Designing an antibody Fv against a Catenovulum DUF3081 family protein

The site on this DUF3081 family protein from Catenovulum poses a mixed chemical problem: aromatic and aliphatic side chains lie among acids and amides, so a binder must cover greasy surface while accommodating polar groups. All structures and binding outcomes here are computed predictions, and none is measured in an experiment.

Target sequence: MKNTLDSKYIYRIFSFIVEKGEKTPEGHVLNGLTAVEYQDGYIIEISDHKVTLTLGFHQSYQLDYKNQLELDDFMMKIEQISRDFKSTK

Starting design: VH: QVQLVQSGAEVKKPGSSVKVSCKSSGGSIRRSLVSWVRQAPGQGLDWMGGIIPLLGAAAYAQKFQGRVTISADIFSNTAYMELNSLTSEDTAVYFCARNVRESALVFTIVWGQGTTVTVSS VL: QSALTQPPAVSGTPGQRVTISCSGSDSNIGDSSVNWYQQFPGTAPKLLIYSDDKRASVVPDRFSGSKSGTSASLAISGLQSEDEAEYYCAARDRSTGTTVFGGGTQLTVL

Backbone model:
Amino acid sequence: MKNTLDSKYIYRIFSFIVEKGEKTPEGHVLNGLTAVEYQDGYIIEISDHKVTLTLGFHQSYQLDYKNQLELDDFMMKIEQISRDFKSTK
Amino acid sequence: QVQLVQSGAEVKKPGSSVKVSCKSSGGSIRRSLVSWVRQAPGQGLDWMGGIIPLLGAAAYAQKFQGRVTISADIFSNTAYMELNSLTSEDTAVYFCARNVRESALVFTIVWGQGTTVTVSS
Amino acid sequence: QSALTQPPAVSGTPGQRVTISCSGSDSNIGDSSVNWYQQFPGTAPKLLIYSDDKRASVVPDRFSGSKSGTSASLAISGLQSEDEAEYYCAARDRSTGTTVFGGGTQLTVL
């Protein structure tokens, strides 16, 4: 599962959530996903509070999840975001 | 409250190595960037490198590439910086710093107290 | 040679507004968030501003940051004697994947 993502795609999803999502104390929220960027600009996180996607140095990323069902739900939310930004001409 | 405590001052001879530790209390370094920054006497801040322990990924400034190794032990919540082939130009105060999120929209960076490394013949 | 250029010194009198500039490039300030640090002699740096314009915890609101294009600015209004310190800007540089600091600016309060 984690090897099907790439860092450019992750950055696009993150940017879209920050641009279109609601600003909250927890970060920017869109489609049940919370996006956070750390102060130094090296670490971004995208989370639905069950699954966390972390991106850092050298296009490295890691998924933290407990089981496949929660990961599948998370990825579905990610895919829905990608359809939204591709629908604009 | 997050605090970073560094190992004590060191006096080293040219050609040797130094390894400085940086222990974090009050929060895991696992998902944090831990950075190492040095400051020679009377000089500015010089970024050496950093590590994101979760990702096992480190990045180094070009001038230190090949001489510096930055590592972390998530279990002991401690980061390390090792600098090899020391010269008198490496005499400096070495700081660690880590990012800390106080809330989703409020971040800070916590700095260690600094470790003085003196390289003399 | 520093990738971020700051004036080496700036001065002002109590009550004045002073600014400290930080010039970079498309690969750093133009592409990444800017942080500002304050450092008093003999101490570790302290974060003042992150994400270009956001104040860190307990930083007085007379400190403010801004960014335009490839340049950033730290402004200090209502200047006080306690503001006398060294100030550094920092940003990630995309071309190297690393952080660069400015050379530092000594602020003197006259």

Numbering is sequential along each chain, without an antibody numbering scheme. Each variant is made from, and compared with, the working design, meaning the best so far.

1. Problem: What is your verdict on heavy-chain N99R: a help, a hindrance, or neither for predicted binding? Solution: A large hindrance. This CDR-H3 asparagine rests against target Y38, whereas the arginine variant yields no reliable model of the complex. The long, charged side chain may not fit here.

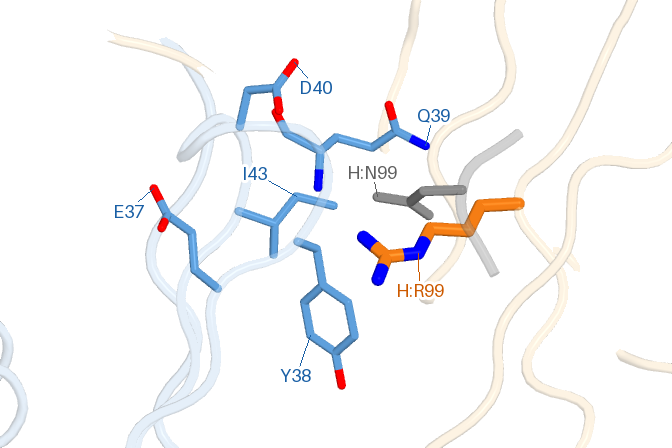
Heavy-chain N99R is shown with target Y38, Q39 and D40, with the old side chain gray, the new one orange and target residues blue. Here and below, any dashes link polar atoms that lie close in one sampled model; the text counts only contacts that most of the models share.

2. Problem: Is the target predicted to be bound less tightly after heavy-chain G50S? Solution: Yes, less tightly. In CDR-H2, glycine only grazes target F57, while serine packs against it. Light-chain R92 gains contact with target G41, but heavy-chain T108 loses its backbone hydrogen bond to target Q39, and light-chain T99 its packing on target Y42. Even a little added bulk may unsettle the fit.

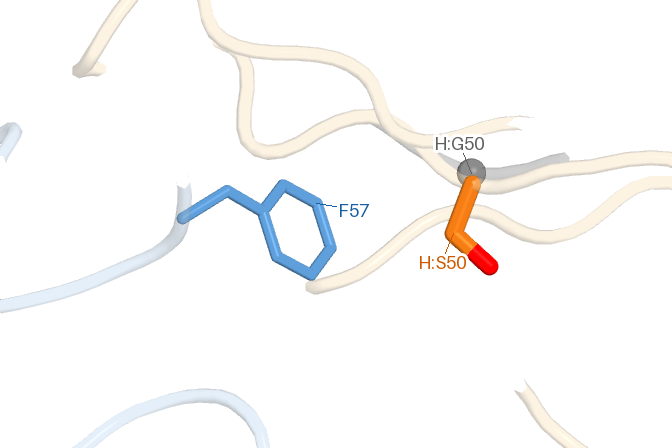
Heavy-chain G50S is shown with target F57.

3. Problem: Would the heavy-chain L105M variant be preferred over the working design? Solution: No; predicted binding is about the same. Both side chains lie against target P25 from CDR-H3, so one medium-sized hydrophobic residue apparently stands in for the other. Leucine stays.

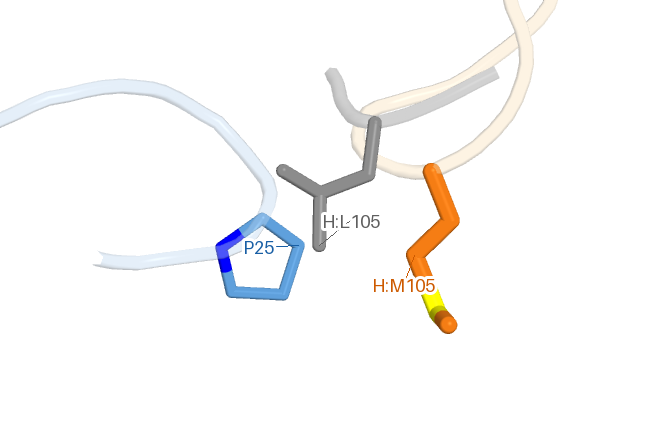
Heavy-chain L105M is shown with target P25, the old binder overlaid on the new pose.

4. Problem: True or false: heavy-chain L33R would outperform the working design in predicted binding. Solution: False, it would greatly underperform. This CDR-H1 leucine contacts target D40, Y42 and F57; with arginine, the binder cannot be placed with confidence. Although an acid is nearby, a long cation probably fits poorly beside the two rings.

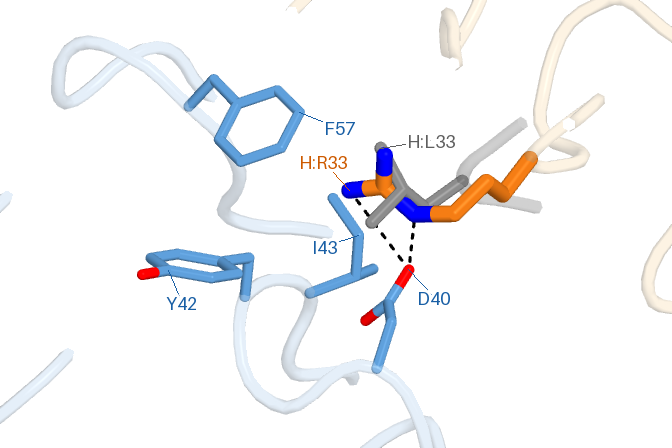
Heavy-chain L33R is shown with target D40, Y42, I43 and F57.

5. Problem: Does heavy-chain A104F reduce predicted binding? Solution: No, it roughly holds. Either CDR-H3 residue touches target E26, while light-chain T99 stops packing against target Y42. The ring finds no new partner and probably gains little from an acidic neighbour. Alanine stays.

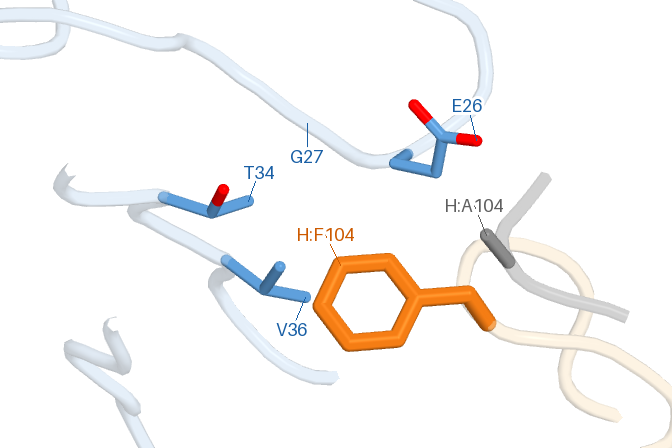
Heavy-chain A104F is shown with target E26, T34 and V36, the old binder overlaid on the new pose.

6. Problem: Is light-chain T99I a help, a hindrance, or neither for predicted binding? Solution: A severe hindrance. This CDR-L3 threonine holds target Y42 through packing, a backbone hydrogen bond and a second hydrogen bond. Isoleucine gives no trustworthy pose. It is similarly branched but larger and lacks the hydroxyl, suggesting that a small polar side chain matters here.

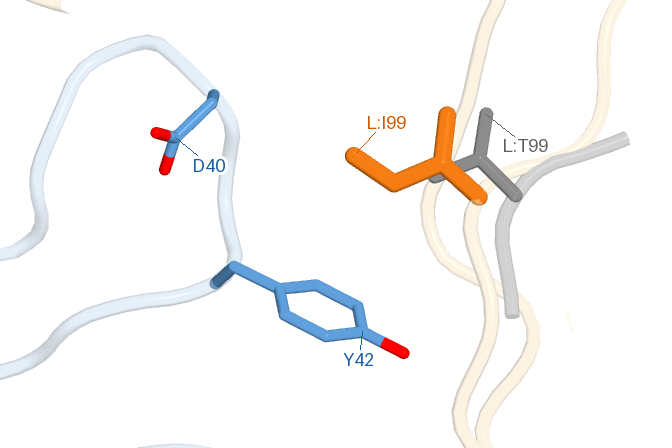
Light-chain T99I is shown with target D40 and Y42.

7. Problem: Would the heavy-chain F107W variant be preferred over the working design? Solution: Yes, it is predicted to bind better. In CDR-H3, phenylalanine contacts target V36, Y38 and Q39, and tryptophan keeps the last two. Heavy-chain T108 loses its backbone hydrogen bond to target Q39, and light-chain T99 its packing against target Y42. The broader ring may cover this loop better, though the contacts alone do not explain the gain. The edit is carried forward.

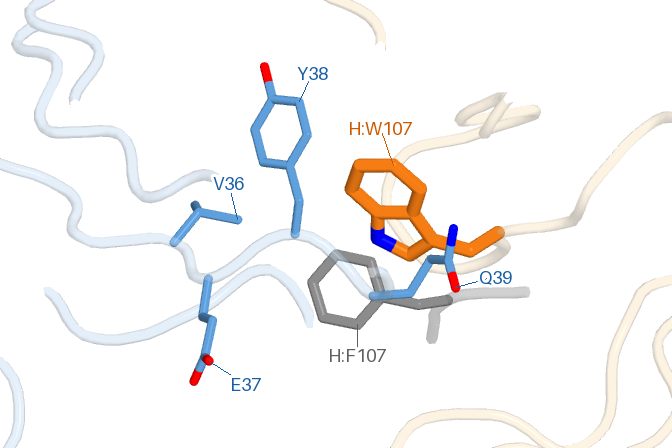
Heavy-chain F107W is shown with target V36, Y38 and Q39.

8. Problem: True or false: heavy-chain I52L + L54T would outperform the working design in predicted binding. Solution: False, it would fall far short. In CDR-H2, the isoleucine covers target I43, G56 and F57, and the leucine meets target T54 and Q62. The variant has no dependable pose. Reshaping this hydrophobic surface and adding a hydroxyl may spoil its fit, but neither edit can be blamed alone.

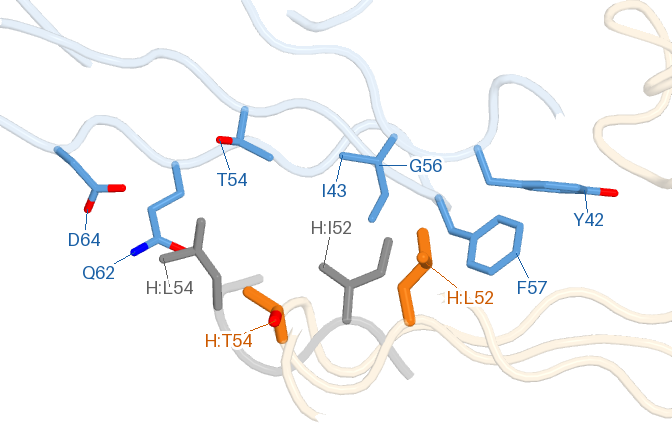
Heavy-chain I52L + L54T is shown with target I43, T54, F57 and Q62.

9. Problem: Does heavy-chain L105T + light-chain G97I reduce predicted binding? Solution: No, it increases it. The smaller CDR-H3 threonine still meets target P25. In CDR-L3, glycine brushes target Y42, and isoleucine brushes both target Y42 and F57. Heavy-chain L55 also gains packing against target L55. These modest changes do not reveal which edit helps, and both join the working design.

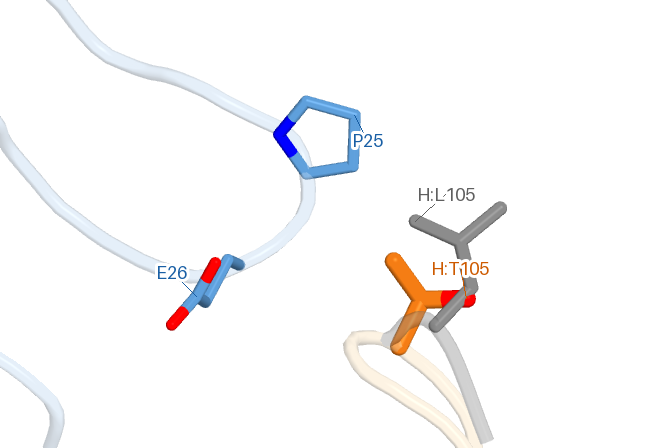
Heavy-chain L105T is shown with target P25 and E26.

10. Problem: What is your verdict on heavy-chain N99D + light-chain Y50F: a help, a hindrance, or neither? Solution: A predicted hindrance. In the working design, the asparagine now hydrogen-bonds to target D40; aspartate merely skims target Y38. At the light-chain framework position, either ring rests on target Q39. Heavy-chain L55 loses its contact with target L55. Replacing a hydrogen-bond donor with an acid beside another acid is a plausible cause, though the edits are not tested separately.

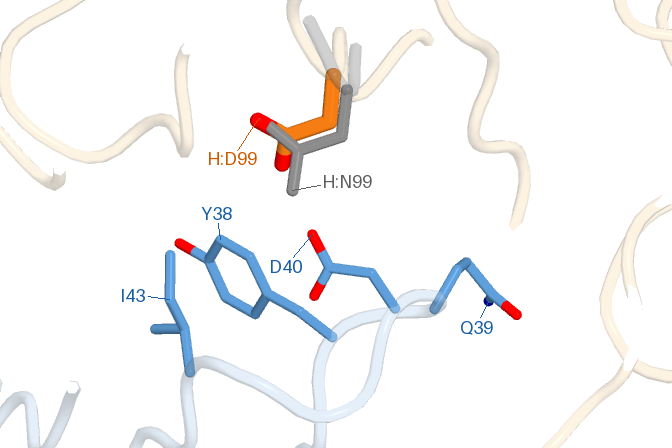
Heavy-chain N99D is shown with target Y38, Q39 and D40.

11. Problem: Is the target predicted to be bound less tightly after heavy-chain L55E + A58I? Solution: Yes, far less tightly. The CDR-H2 leucine spans target L55, G56, S60, Y61 and Q62, whereas glutamate only grazes target I43 and F57. The alanine's backbone hydrogen bond to target H58 gives way to a faint touch. The binder shifts, bringing heavy-chain L33 and I52 onto target Q39 and breaking the salt bridges from heavy-chain R30 and R31 to target D64. Burying a charge against these strands is probably costly, but either edit could contribute.

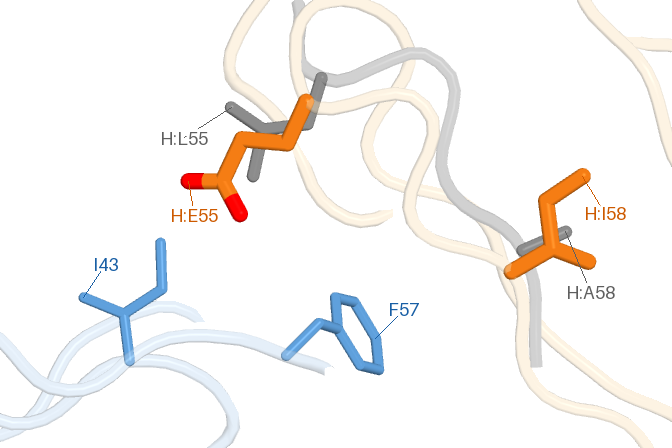
Heavy-chain L55E + A58I is shown with target I43 and F57, the old binder overlaid on the new pose.

12. Problem: Would the heavy-chain T105G variant be preferred over the working design? Solution: Yes, its modelled binding is better. Threonine sits against target P25, while glycine scarcely reaches target P25 and E26. Elsewhere, heavy-chain R31 and R101 gain packing on target Y38, with the latter arginine also hydrogen-bonding to it, though light-chain N35 loses a hydrogen bond to target Q39. Glycine's flexibility may let CDR-H3 settle around the tyrosine. The edit is kept.

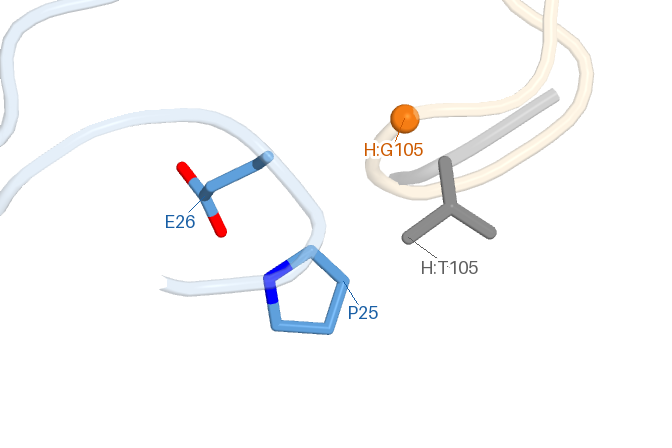
Heavy-chain T105G is shown with target P25 and E26.

13. Problem: True or false: heavy-chain W107A + light-chain T99Q would outperform the working design in predicted binding. Solution: False, it would do far worse. Alanine keeps the tryptophan's contact with target Q39 but loses target Y38, which also loses its packing with heavy-chain R31 and its hydrogen bond with heavy-chain R101. Of the threonine's hydrogen bonds to target Y42, glutamine retains only the backbone one. Light-chain K54 also nears the like-charged target K23. A looser hold on both tyrosines may explain the drop, though this pair cannot apportion it.

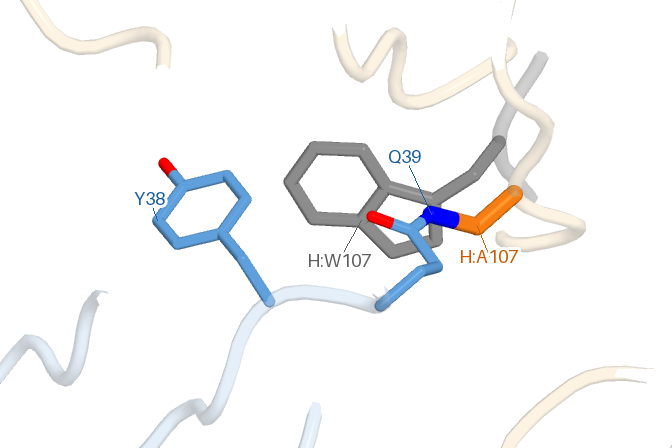
Heavy-chain W107A is shown with target Y38 and Q39.

14. Problem: Does heavy-chain L33F reduce predicted binding? Solution: No, it stays about level. Phenylalanine meets target D40, Y42 and F57 just as leucine does, suggesting room for a larger uncharged group. Light-chain N35 regains its hydrogen bond to target Q39, while heavy-chain I109 loses contact there and heavy-chain I52 and L55 lose target G56. These changes may cancel out. Leucine stays.

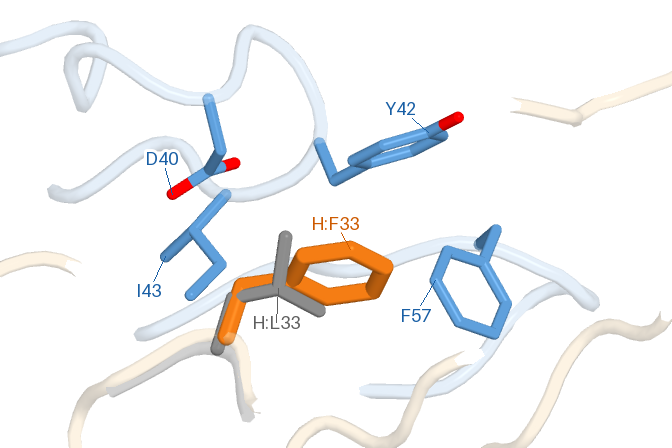
Heavy-chain L33F is shown with target D40, Y42, I43 and F57.

15. Problem: Is heavy-chain W107A alone a help, a hindrance, or neither for predicted binding? Solution: A large hindrance. Tryptophan covers target Y38 and Q39, whereas alanine hardly reaches the glutamine. Target Y38 again loses heavy-chain R31 packing and the heavy-chain R101 hydrogen bond. New packing from heavy-chain N99 on that tyrosine, and backbone hydrogen bonds from heavy-chain V100 and T108 to target Q39, apparently cannot replace the ring.

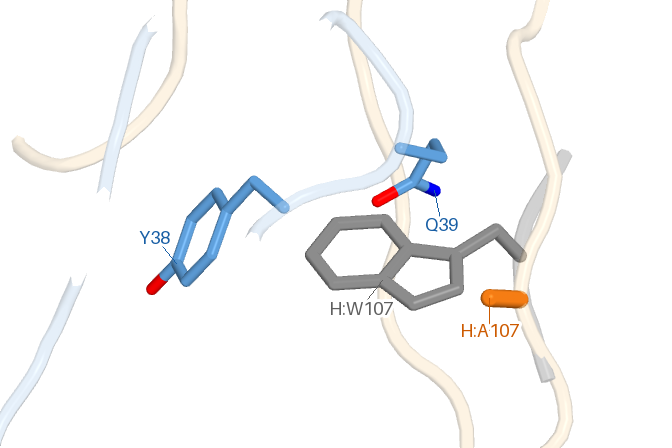
Heavy-chain W107A is shown with target Y38 and Q39.

The best design overall is variant 12, which carries heavy-chain L105G + F107W and light-chain G97I relative to the start. It is predicted to bind far better than the starting design, and its interface is modelled with confidence.

Final design: VH: QVQLVQSGAEVKKPGSSVKVSCKSSGGSIRRSLVSWVRQAPGQGLDWMGGIIPLLGAAAYAQKFQGRVTISADIFSNTAYMELNSLTSEDTAVYFCARNVRESAGVWTIVWGQGTTVTVSS VL: QSALTQPPAVSGTPGQRVTISCSGSDSNIGDSSVNWYQQFPGTAPKLLIYSDDKRASVVPDRFSGSKSGTSASLAISGLQSEDEAEYYCAARDRSTITTVFGGGTQLTVL

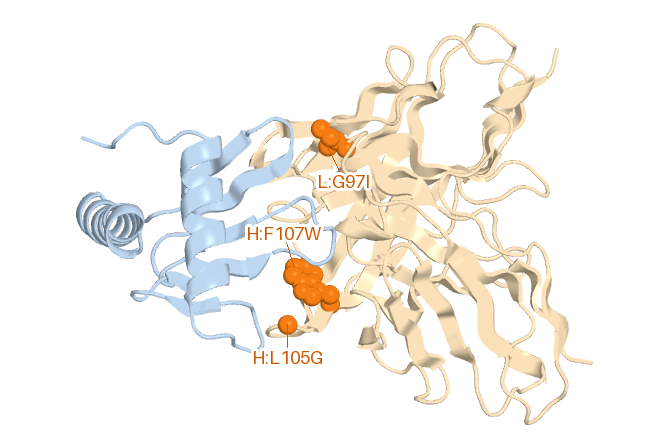
The whole final complex is shown with the target pale blue, the binder pale orange and the side chains that differ from the start as orange spheres.

For this target, the predictions favor a large aromatic residue at heavy-chain 107 against target Y38 and Q39, with tryptophan the best tried. At heavy-chain 105 they favor glycine, while extra bulk at heavy-chain 104 adds nothing evident. They also favor compact hydrogen-bonding side chains: heavy-chain N99 for target D40 and light-chain T99 for target Y42.

Around target F57 and the adjoining strands, the favored surface is hydrophobic: leucine or phenylalanine at heavy-chain 33, together with heavy-chain I52, L54 and L55, although those three are tested only in paired edits. Heavy-chain 50 does better as glycine than serine, and heavy-chain R30 and R31, never edited, supply salt bridges to target D64. The predictions argue against arginine at heavy-chain 33 or 99, isoleucine at light-chain 99 and removing the ring at heavy-chain 107, and, less certainly, against acids at heavy-chain 55 or 99.